Biochemist: What is the target, and how does the starting design sit on it?

Structural biologist: The target is a DUF302 domain-containing protein from Chromatiales, possibly just one domain of it, and the design is a 69-residue minibinder. All the structures and binding outcomes here are computed; none is measured.

Target sequence: MKKTLLLALGCLISFSAHAATTTVYEKSAKMSLPDAVAHMESALKSHKFHVVTEIPISKMLAKHKAEMGAKYNLNHLDGITGIVFCNGGIANGVSNKDPELLAACPLHLTIIEKDGMATALFVRPTVTAKGSAAEPVLAKLEHMVTAAIDAGMH

Starting design: SISQRSVEAFVQHMIDITAVAAEAKGEENDREFQRKLFDKVIEYSGLPEEFRRRARRTFERRLDELFGN

Backbone model:
């Protein structure tokens, strides 16, 4: 019993840390989802991004709860909101180096809420587009976004 | 140069984003809502004029297909 609990705890910590660190940048704060979204949009704007729209993903999923049945919200998230944003200089820089990466334009990040904790999630373009001629521009972009996330999620 | 494949991939991504946003906000039957979001992305992105023009044409064609035209 105690040995199994320690192994389970160790596995959960390792698994979460490895997944979040390699591909997805994440940062949590003790905030409601509406507050986290407002702070994030302000931080994006102050870091030279234009916010296009919010996507209330959890509200959309809730409209389909009956169809999903027992599969609905298995991880018990209290909210999910996407934020869509752009930077024209970055988009042009990416286009000049690797125009196929415009398929990932506009940019987006997601904020989830569970148990009074909001977590911002951003897929790292330096990982997903590794080997692209646009890597230096994507590194600058990723730094700008993660800086905005750090500023918004405190 | 800008390939049509790249334009179509961007437009498909825009269709997906604008459709999810429309459904989440109860606007799924208003193609003008999707068009307005597309216009904001184009305005904020600073993409080359030729890309923007081709993307807008392609986006409108894909909207016509989705709304049964």
């Amino acid at each position: 019993m105690k040995k199994t609990l320690l192994l389970a705890l160790g596995c959960l910590i390792s698994f979460s840390a490895h997944a979040a660190t390699t591909t997805v940048y994440e940062k949590s704060a003790k905030m409601s989802l509406p507050d986290a979204v407002a702070h994030m949009e302000s931080a994006l704007k102050s870091h030279k991004f234009h916010v296009v729209t919010e996507i209330p993903i959890s509200k959309m999923l809730a409209k389909h709860k009956a169809e999903m049945g027992a599969k609905y919200n298995l991880n018990h998230l209290d909210g999910i909101t996407g934020i869509v944003f752009c930077n024209g200089g970055i988009a042009n820089g990416v286009s000049n180096k690797d125009p196929e990466l415009l398929a990932a334009c506009p940019l987006h990040l997601t904020i989830i809420e569970k148990d009074g904790m909001a977590t911002a999630l951003f897929v790292r373009p330096t990982v997903t587009a590794k080997g692209s001629a646009a890597e230096p521009v994507l590194a600058k972009l990723e730094h700008m976004v993660t800086a905005a996330i750090d500023a918004g999620m405190h | 140069s800008i390939s049509q494949r790249s334009v179509e991939a961007f437009v498909q991504h825009m269709i997906d984003i604008t459709a999810v946003a429309a459904e989440a906000k109860g606007e799924e039957n208003d193609r003008e809502f999707q068009r307005k979001l597309f216009d904001k992305v184009i305005e904020y992105s600073g993409l080359p004029e030729e890309f923007r023009r081709r993307a807008r044409r392609t986006f409108e064609r894909r909207l016509d297909e989705l709304f049964g035209n």

The binder's first helix runs from the target's Ala103 to Pro106 stretch, past Ile55 and Pro56, to Met60, Lys63 and His64. Its second helix lies against the target strand bearing His50, Val52 and Thr53. Beyond that, binder Leu47 in a loop and Phe51 in the third helix meet target Leu102.

Biochemist: The first candidate changes binder Lys25 to Phe and Val41 to Thr. How does it compare with the start as our reference?

Structural biologist: It comes out behind in the prediction, with no reliable placement. Lys25 hydrogen-bonds to target Thr53 and the Glu54 backbone, which phenylalanine's ring cannot do. Val41 rests on target Val52 and Pro106, where a hydroxyl may be unwelcome. Either mutation could be responsible.

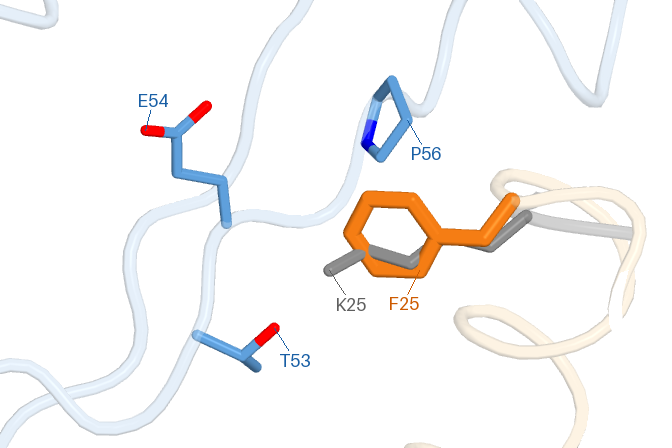
Lys25 to Phe near target Thr53, Glu54 and Pro56, with the old side chain gray, the new one orange and target residues blue. Only one of the repeated predictions is pictured each time, with dashes for its possible hydrogen bonds; the text counts only contacts that most of the models share.

Biochemist: What about Glu23 to Pro, Lys40 to Asn and Phe51 to Trp?

Structural biologist: That comes out behind in the prediction too, and its position is uncertain. In the reference, Glu23 contacts target Met60, Lys63 and His64, Lys40 bonds to the target's Val52 backbone, and Phe51 touches target Leu102. Proline could distort the first helix, but its effect isn't isolated.

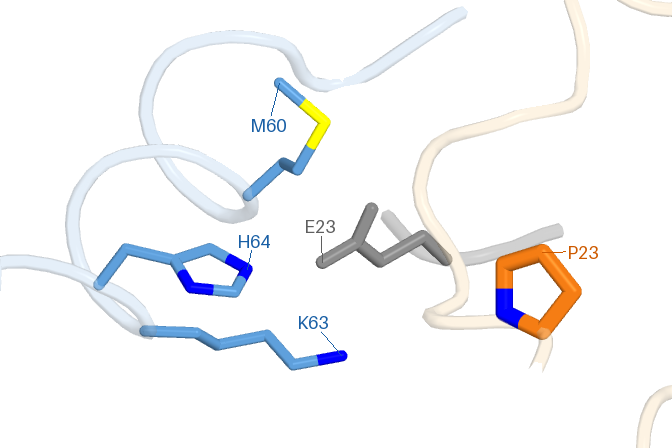
Glu23 to Pro, laid onto the earlier design's pose, with target Met60, Lys63 and His64.

Biochemist: And Ser6 to Ala alone?

Structural biologist: This candidate comes out ahead in the prediction and becomes the reference. Serine only grazes target Pro99 and Glu100, whereas alanine settles against Glu100, and binder Phe10 now reaches target Leu102. Alanine favors helices, so it may also steady this end of the binder.

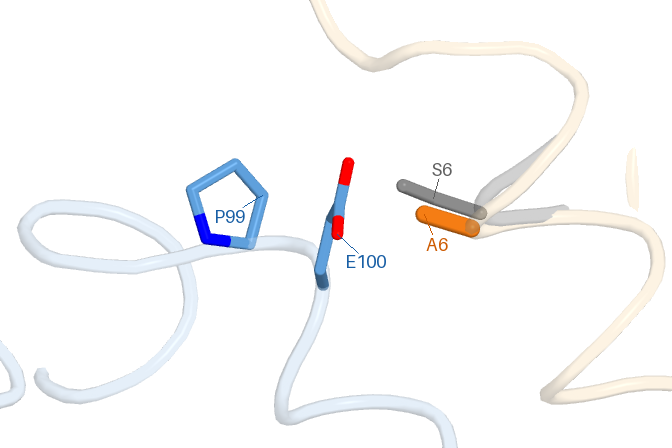
Ser6 to Ala beside target Pro99 and Glu100.

Biochemist: On that background, what do His13 to Asn, Arg31 to Pro and Leu47 to Phe do?

Structural biologist: They come out ahead in the prediction, and all are carried forward. Where histidine lay against target Ala103, Ala104 and Cys105, asparagine's amide hydrogen-bonds to the backbone of Ala103 and Cys105. The larger Phe47 keeps leucine's contacts with target Ala91 and Leu102 and adds Cys105. Position 31 has no lasting target contact either way. The credit belongs to the set.

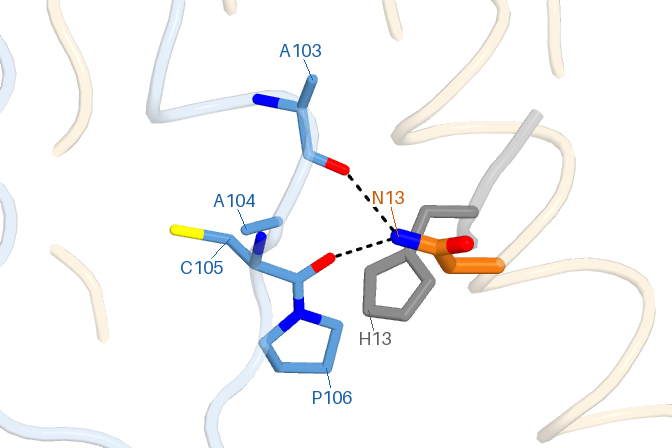
His13 to Asn beside the target stretch from Ala103 to Pro106.

Biochemist: Suppose we change Ile17 to Thr and Glu23 to Phe.

Structural biologist: The pair comes out far behind in the prediction. Ile17 nestles against target Val84 and Pro106, while the smaller, polar threonine merely brushes Ile55 and Val84. Phe23 lies against target Met60 and His64 but loses glutamate's hydrogen bonds in that region. Poorer nonpolar packing is a plausible cause, though both mutations may contribute.

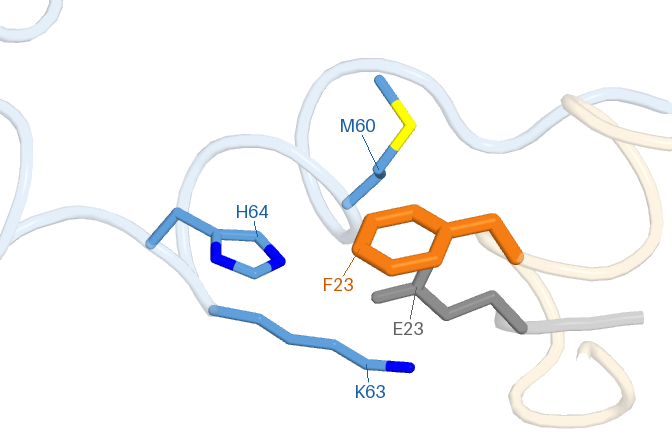
Glu23 to Phe with target Met60, Lys63 and His64.

Biochemist: How about Phe10 to Tyr, Asn13 to Leu and Phe47 to Ser?

Structural biologist: In the prediction it comes out far behind, without a dependable binding position. All these binder residues meet target Cys105 in the reference. Leucine cannot make asparagine's side-chain hydrogen bonds, serine removes a large nonpolar surface, and tyrosine adds a hydroxyl, so the patch is probably disturbed in several ways.

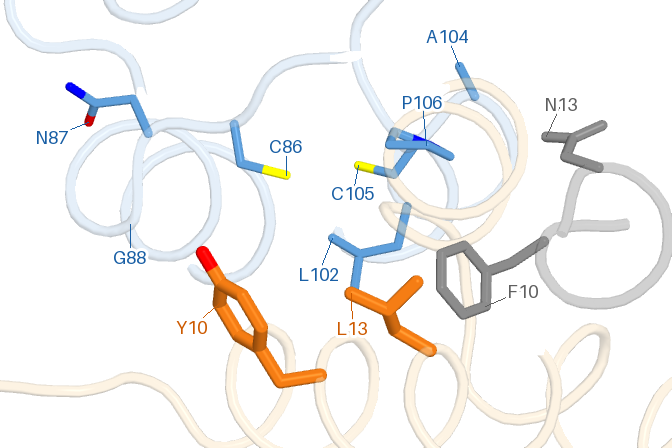
Phe10 to Tyr and Asn13 to Leu, laid onto the earlier design's pose, near target Cys86, Leu102, Cys105 and Pro106.

Biochemist: What happens with Val20 to Leu and Gly46 to Asp?

Structural biologist: This comes out far ahead in the prediction, giving a new reference. Leu20 touches target Ile55 and Met60, as valine did. Gly46 hardly reached the target, but Asp46 fits against Gly88, Gly89, Ala91 and Asn92 and hydrogen-bonds to the backbone of Ile90, Ala91 and Asn92. A carboxylate suits the free backbone NH groups at the start of a helix, so capping this target helix is a likely explanation, although leucine's share is unknown.

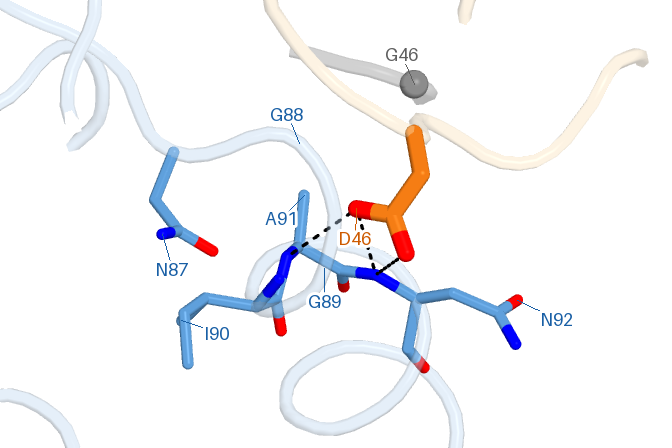
Gly46 to Asp beside the target segment from Asn87 to Asn92.

Biochemist: Does Gln34 to Tyr matter?

Structural biologist: It comes out level in the prediction, so the reference stays. Neither side chain at this second-helix position makes steady contact with the target.

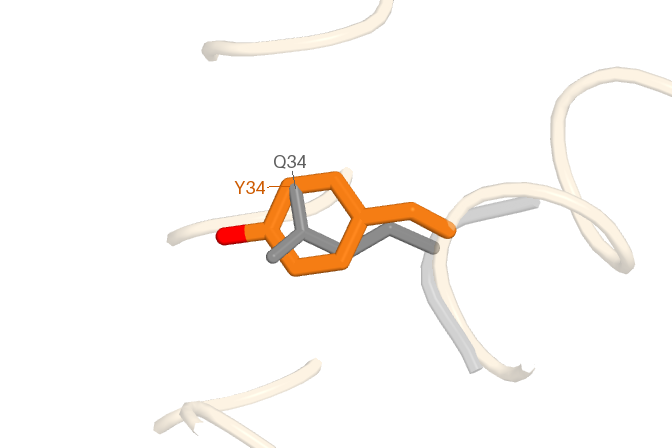
Gln34 to Tyr, with no target residue close enough to be drawn.

Biochemist: And Ala9 to Leu with Lys25 to Leu?

Structural biologist: The prediction has them about even with the reference. Leu9 touches target Ala103 just as alanine does. Lys25 has no stable partner in this reference, and leucine finds target Pro56, but binder Ile17 loses target Val84. The added bulk brings no net benefit.

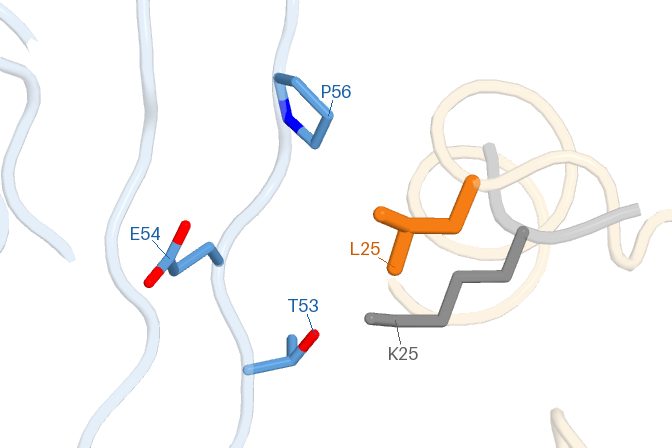
Lys25 to Leu near target Thr53, Glu54 and Pro56.

Biochemist: What if it is Ala9 to Arg?

Structural biologist: Again there is little difference in the prediction. Arginine keeps the contact with target Ala103 and finds no charged partner. Small, nonpolar and charged side chains all seem tolerated here.

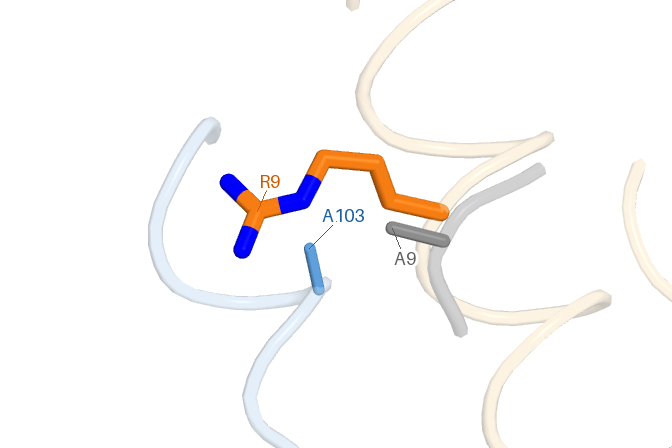
Ala9 to Arg beside target Ala103.

Biochemist: What does Pro48 to Ala do in the binder's loop?

Structural biologist: It comes out far behind in the prediction. Proline rests on target Ser95, and alanine loses that contact. Nearby Asp46 also loses its touch on target Gly89 and its bond to the Ile90 backbone. Proline's rigid ring probably holds the loop in a shape that presents the aspartate well.

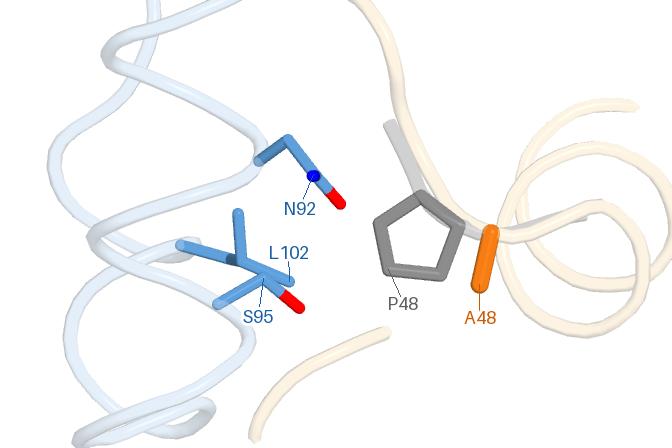
Pro48 to Ala with target Asn92, Ser95 and Leu102.

Biochemist: And Phe10 to Met?

Structural biologist: Methionine comes out behind in the prediction. It still touches target Cys105, yet binder Asp46 loses Gly89 and its bonds to the Ile90 and Ala91 backbone on the target. The stiff ring may brace the interface in a way a flexible chain cannot.

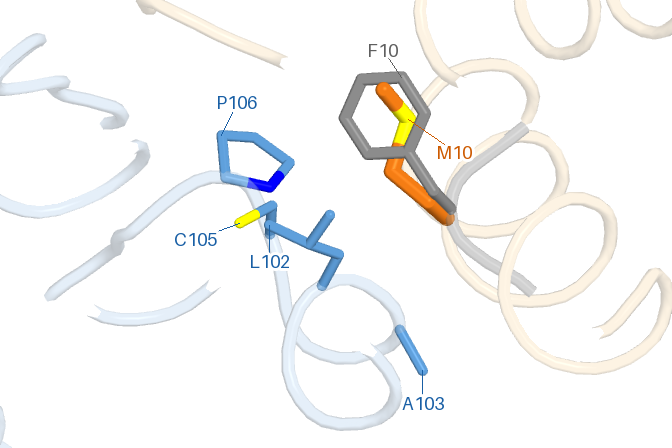
Phe10 to Met near target Leu102, Ala103, Cys105 and Pro106.

Biochemist: How does a charge reversal fare, Glu23 to Arg?

Structural biologist: It comes out roughly tied in the prediction and isn't kept. Arginine preserves the packing on target Met60 and the backbone hydrogen bond to Lys63, and it bonds to His64, while binder Ala9 and Ile17 each lose some contact. The sign of the charge seems unimportant here.

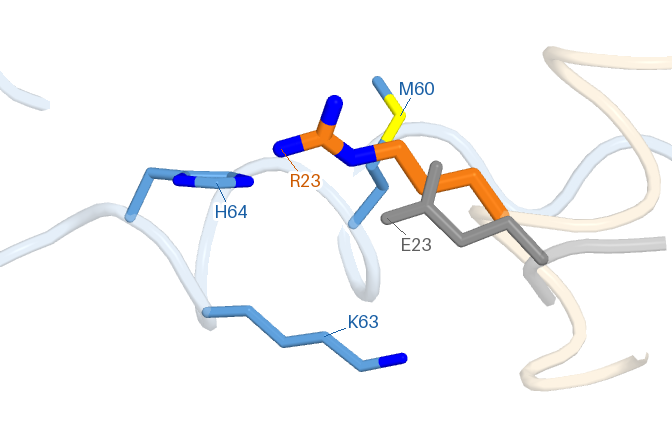
Glu23 to Arg with target Met60, Lys63 and His64.

Biochemist: Now take Phe10 to Leu, Glu23 to Gly and Tyr44 to Phe together.

Structural biologist: That candidate comes out far behind in the prediction. Leu10 still meets target Cys105, and Phe44 retains tyrosine's contacts with target His50, Val52, Cys86 and Gly88. Gly23 loses target Met60 and may loosen the helix. Asp46 sheds the same contacts as with methionine at position 10, which hints at the missing ring without isolating it.

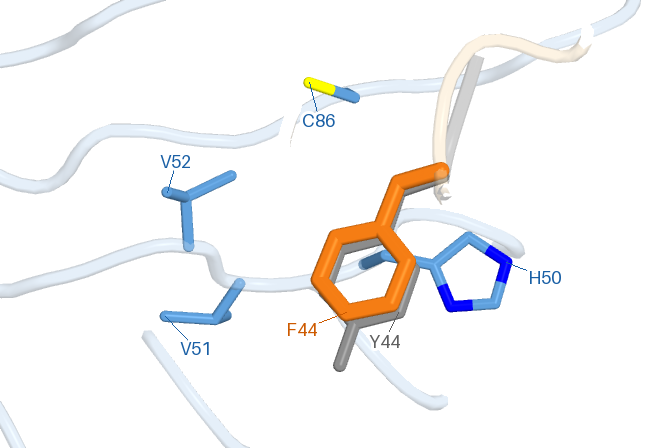
Tyr44 to Phe with target His50, Val51, Val52 and Cys86.

Biochemist: What about Tyr44 to Met by itself?

Structural biologist: By itself it comes out far behind in the prediction. Methionine keeps target His50, Cys86 and the backbone bond to Gly88, but misses Val52. Binder Val41 also loses target Cys86, and Asp46 loses part of its hold. Tyrosine's broad ring appears to span this surface and support its neighbors.

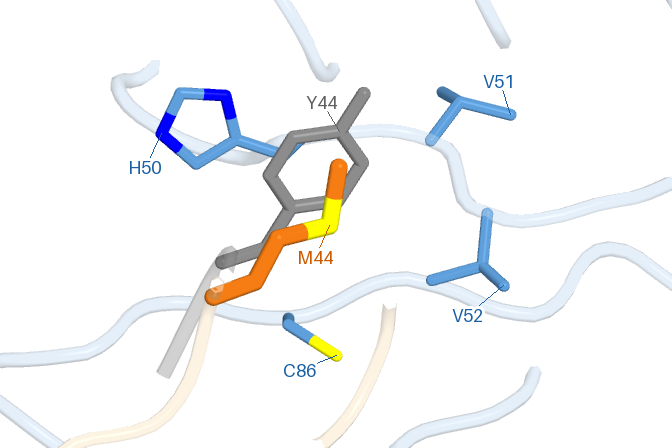
Tyr44 to Met with target His50, Val51, Val52 and Cys86.

Biochemist: And Lys25 to Leu paired with Ala55 to Ser?

Structural biologist: They come out on a par with the reference in the prediction. Leu25 again reaches target Pro56 without an evident payoff, and binder position 55, in the third helix, has no consistent target contact as either residue.

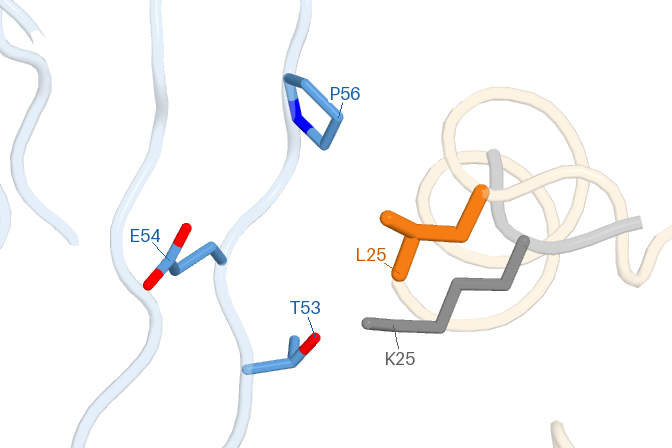
Lys25 to Leu beside target Thr53, Glu54 and Pro56.

Biochemist: What comes of Asn13 to His with Leu37 to Ile?

Structural biologist: The pair comes out behind in the prediction. Histidine bonds to the target's Ala103 backbone but no longer to Cys105, while Ile37 touches target Thr53 as leucine does. Binder Ala9, Ile17 and Leu20 lose contacts too, so histidine may seat the first helix less well, though isoleucine could share the blame.

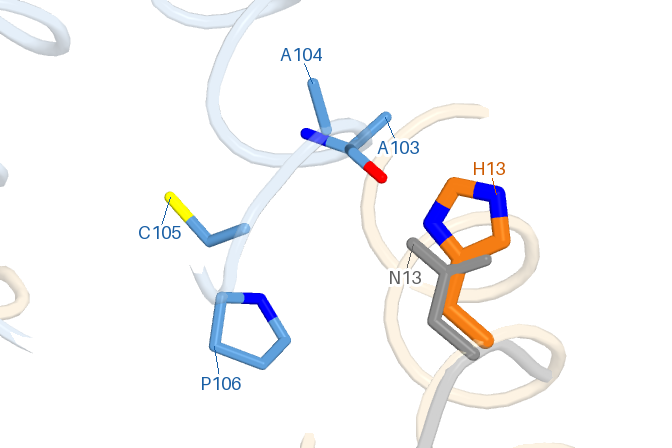
Asn13 to His beside the target stretch from Ala103 to Pro106.

Biochemist: And Asn13 to Phe with Tyr44 to Thr?

Structural biologist: This comes out far behind in the prediction, with no trustworthy placement. Phenylalanine lacks the amide that bonds to the target backbone, and threonine is probably too short to cover target His50, Val52 and Cys86. Their effects can't be separated.

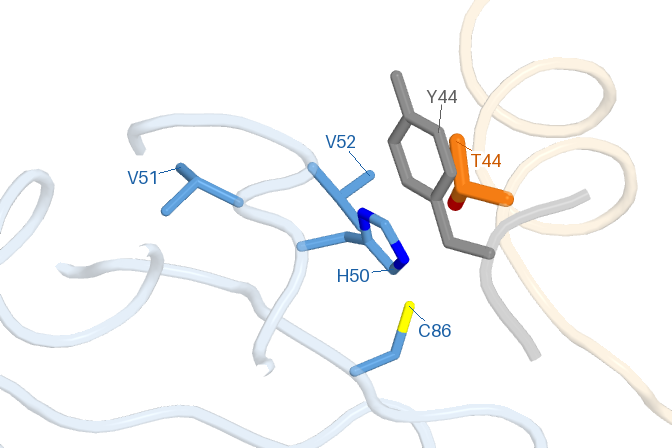
Tyr44 to Thr with target His50, Val51, Val52 and Cys86.

Biochemist: Which design is best overall?

Structural biologist: The one carrying Ser6 to Ala, His13 to Asn, Val20 to Leu, Arg31 to Pro, Gly46 to Asp and Leu47 to Phe. It comes out far ahead of the start in the prediction, and its interface is modelled with confidence.

Final design: SISQRAVEAFVQNMIDITALAAEAKGEENDPEFQRKLFDKVIEYSDFPEEFRRRARRTFERRLDELFGN

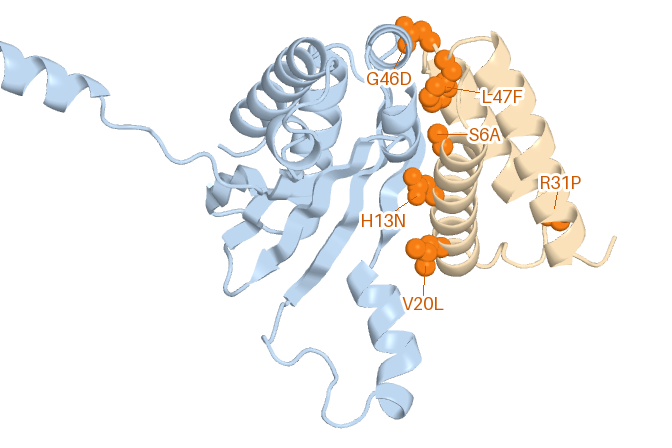
The whole final complex, with the target pale blue, the binder pale orange and side chains that differ from the start as orange spheres.

Biochemist: So what does this target want from a binder?

Structural biologist: The predictions favor nonpolar packing combined with short polar side chains that reach the target's backbone. Binder Asp46 meets the helix beginning at target Ile90, apparently supported by Pro48, and binder Asn13 meets target Ala103 and Cys105. Both arrived alongside other mutations, so their individual worth is inferred.

For packing, the predictions favor the binder's aromatic Phe10 against target Cys105 and Tyr44 across target His50, Val52 and Cys86, with a small Ala6 at target Glu100. Binder Ile17, Leu20, Val41 and Phe47 supply further nonpolar contact, though none is varied alone. Binder positions 9, 23, 25, 34 and 55 tolerate some change without predicted gain.

The predictions argue most directly against replacing the ring at 10 or 44 with methionine, or Pro48 with alanine. On evidence from combined mutations, they also discourage large nonpolar residues at 13, small polar ones at 17, 41, 44 or 47, and proline, glycine or phenylalanine at 23.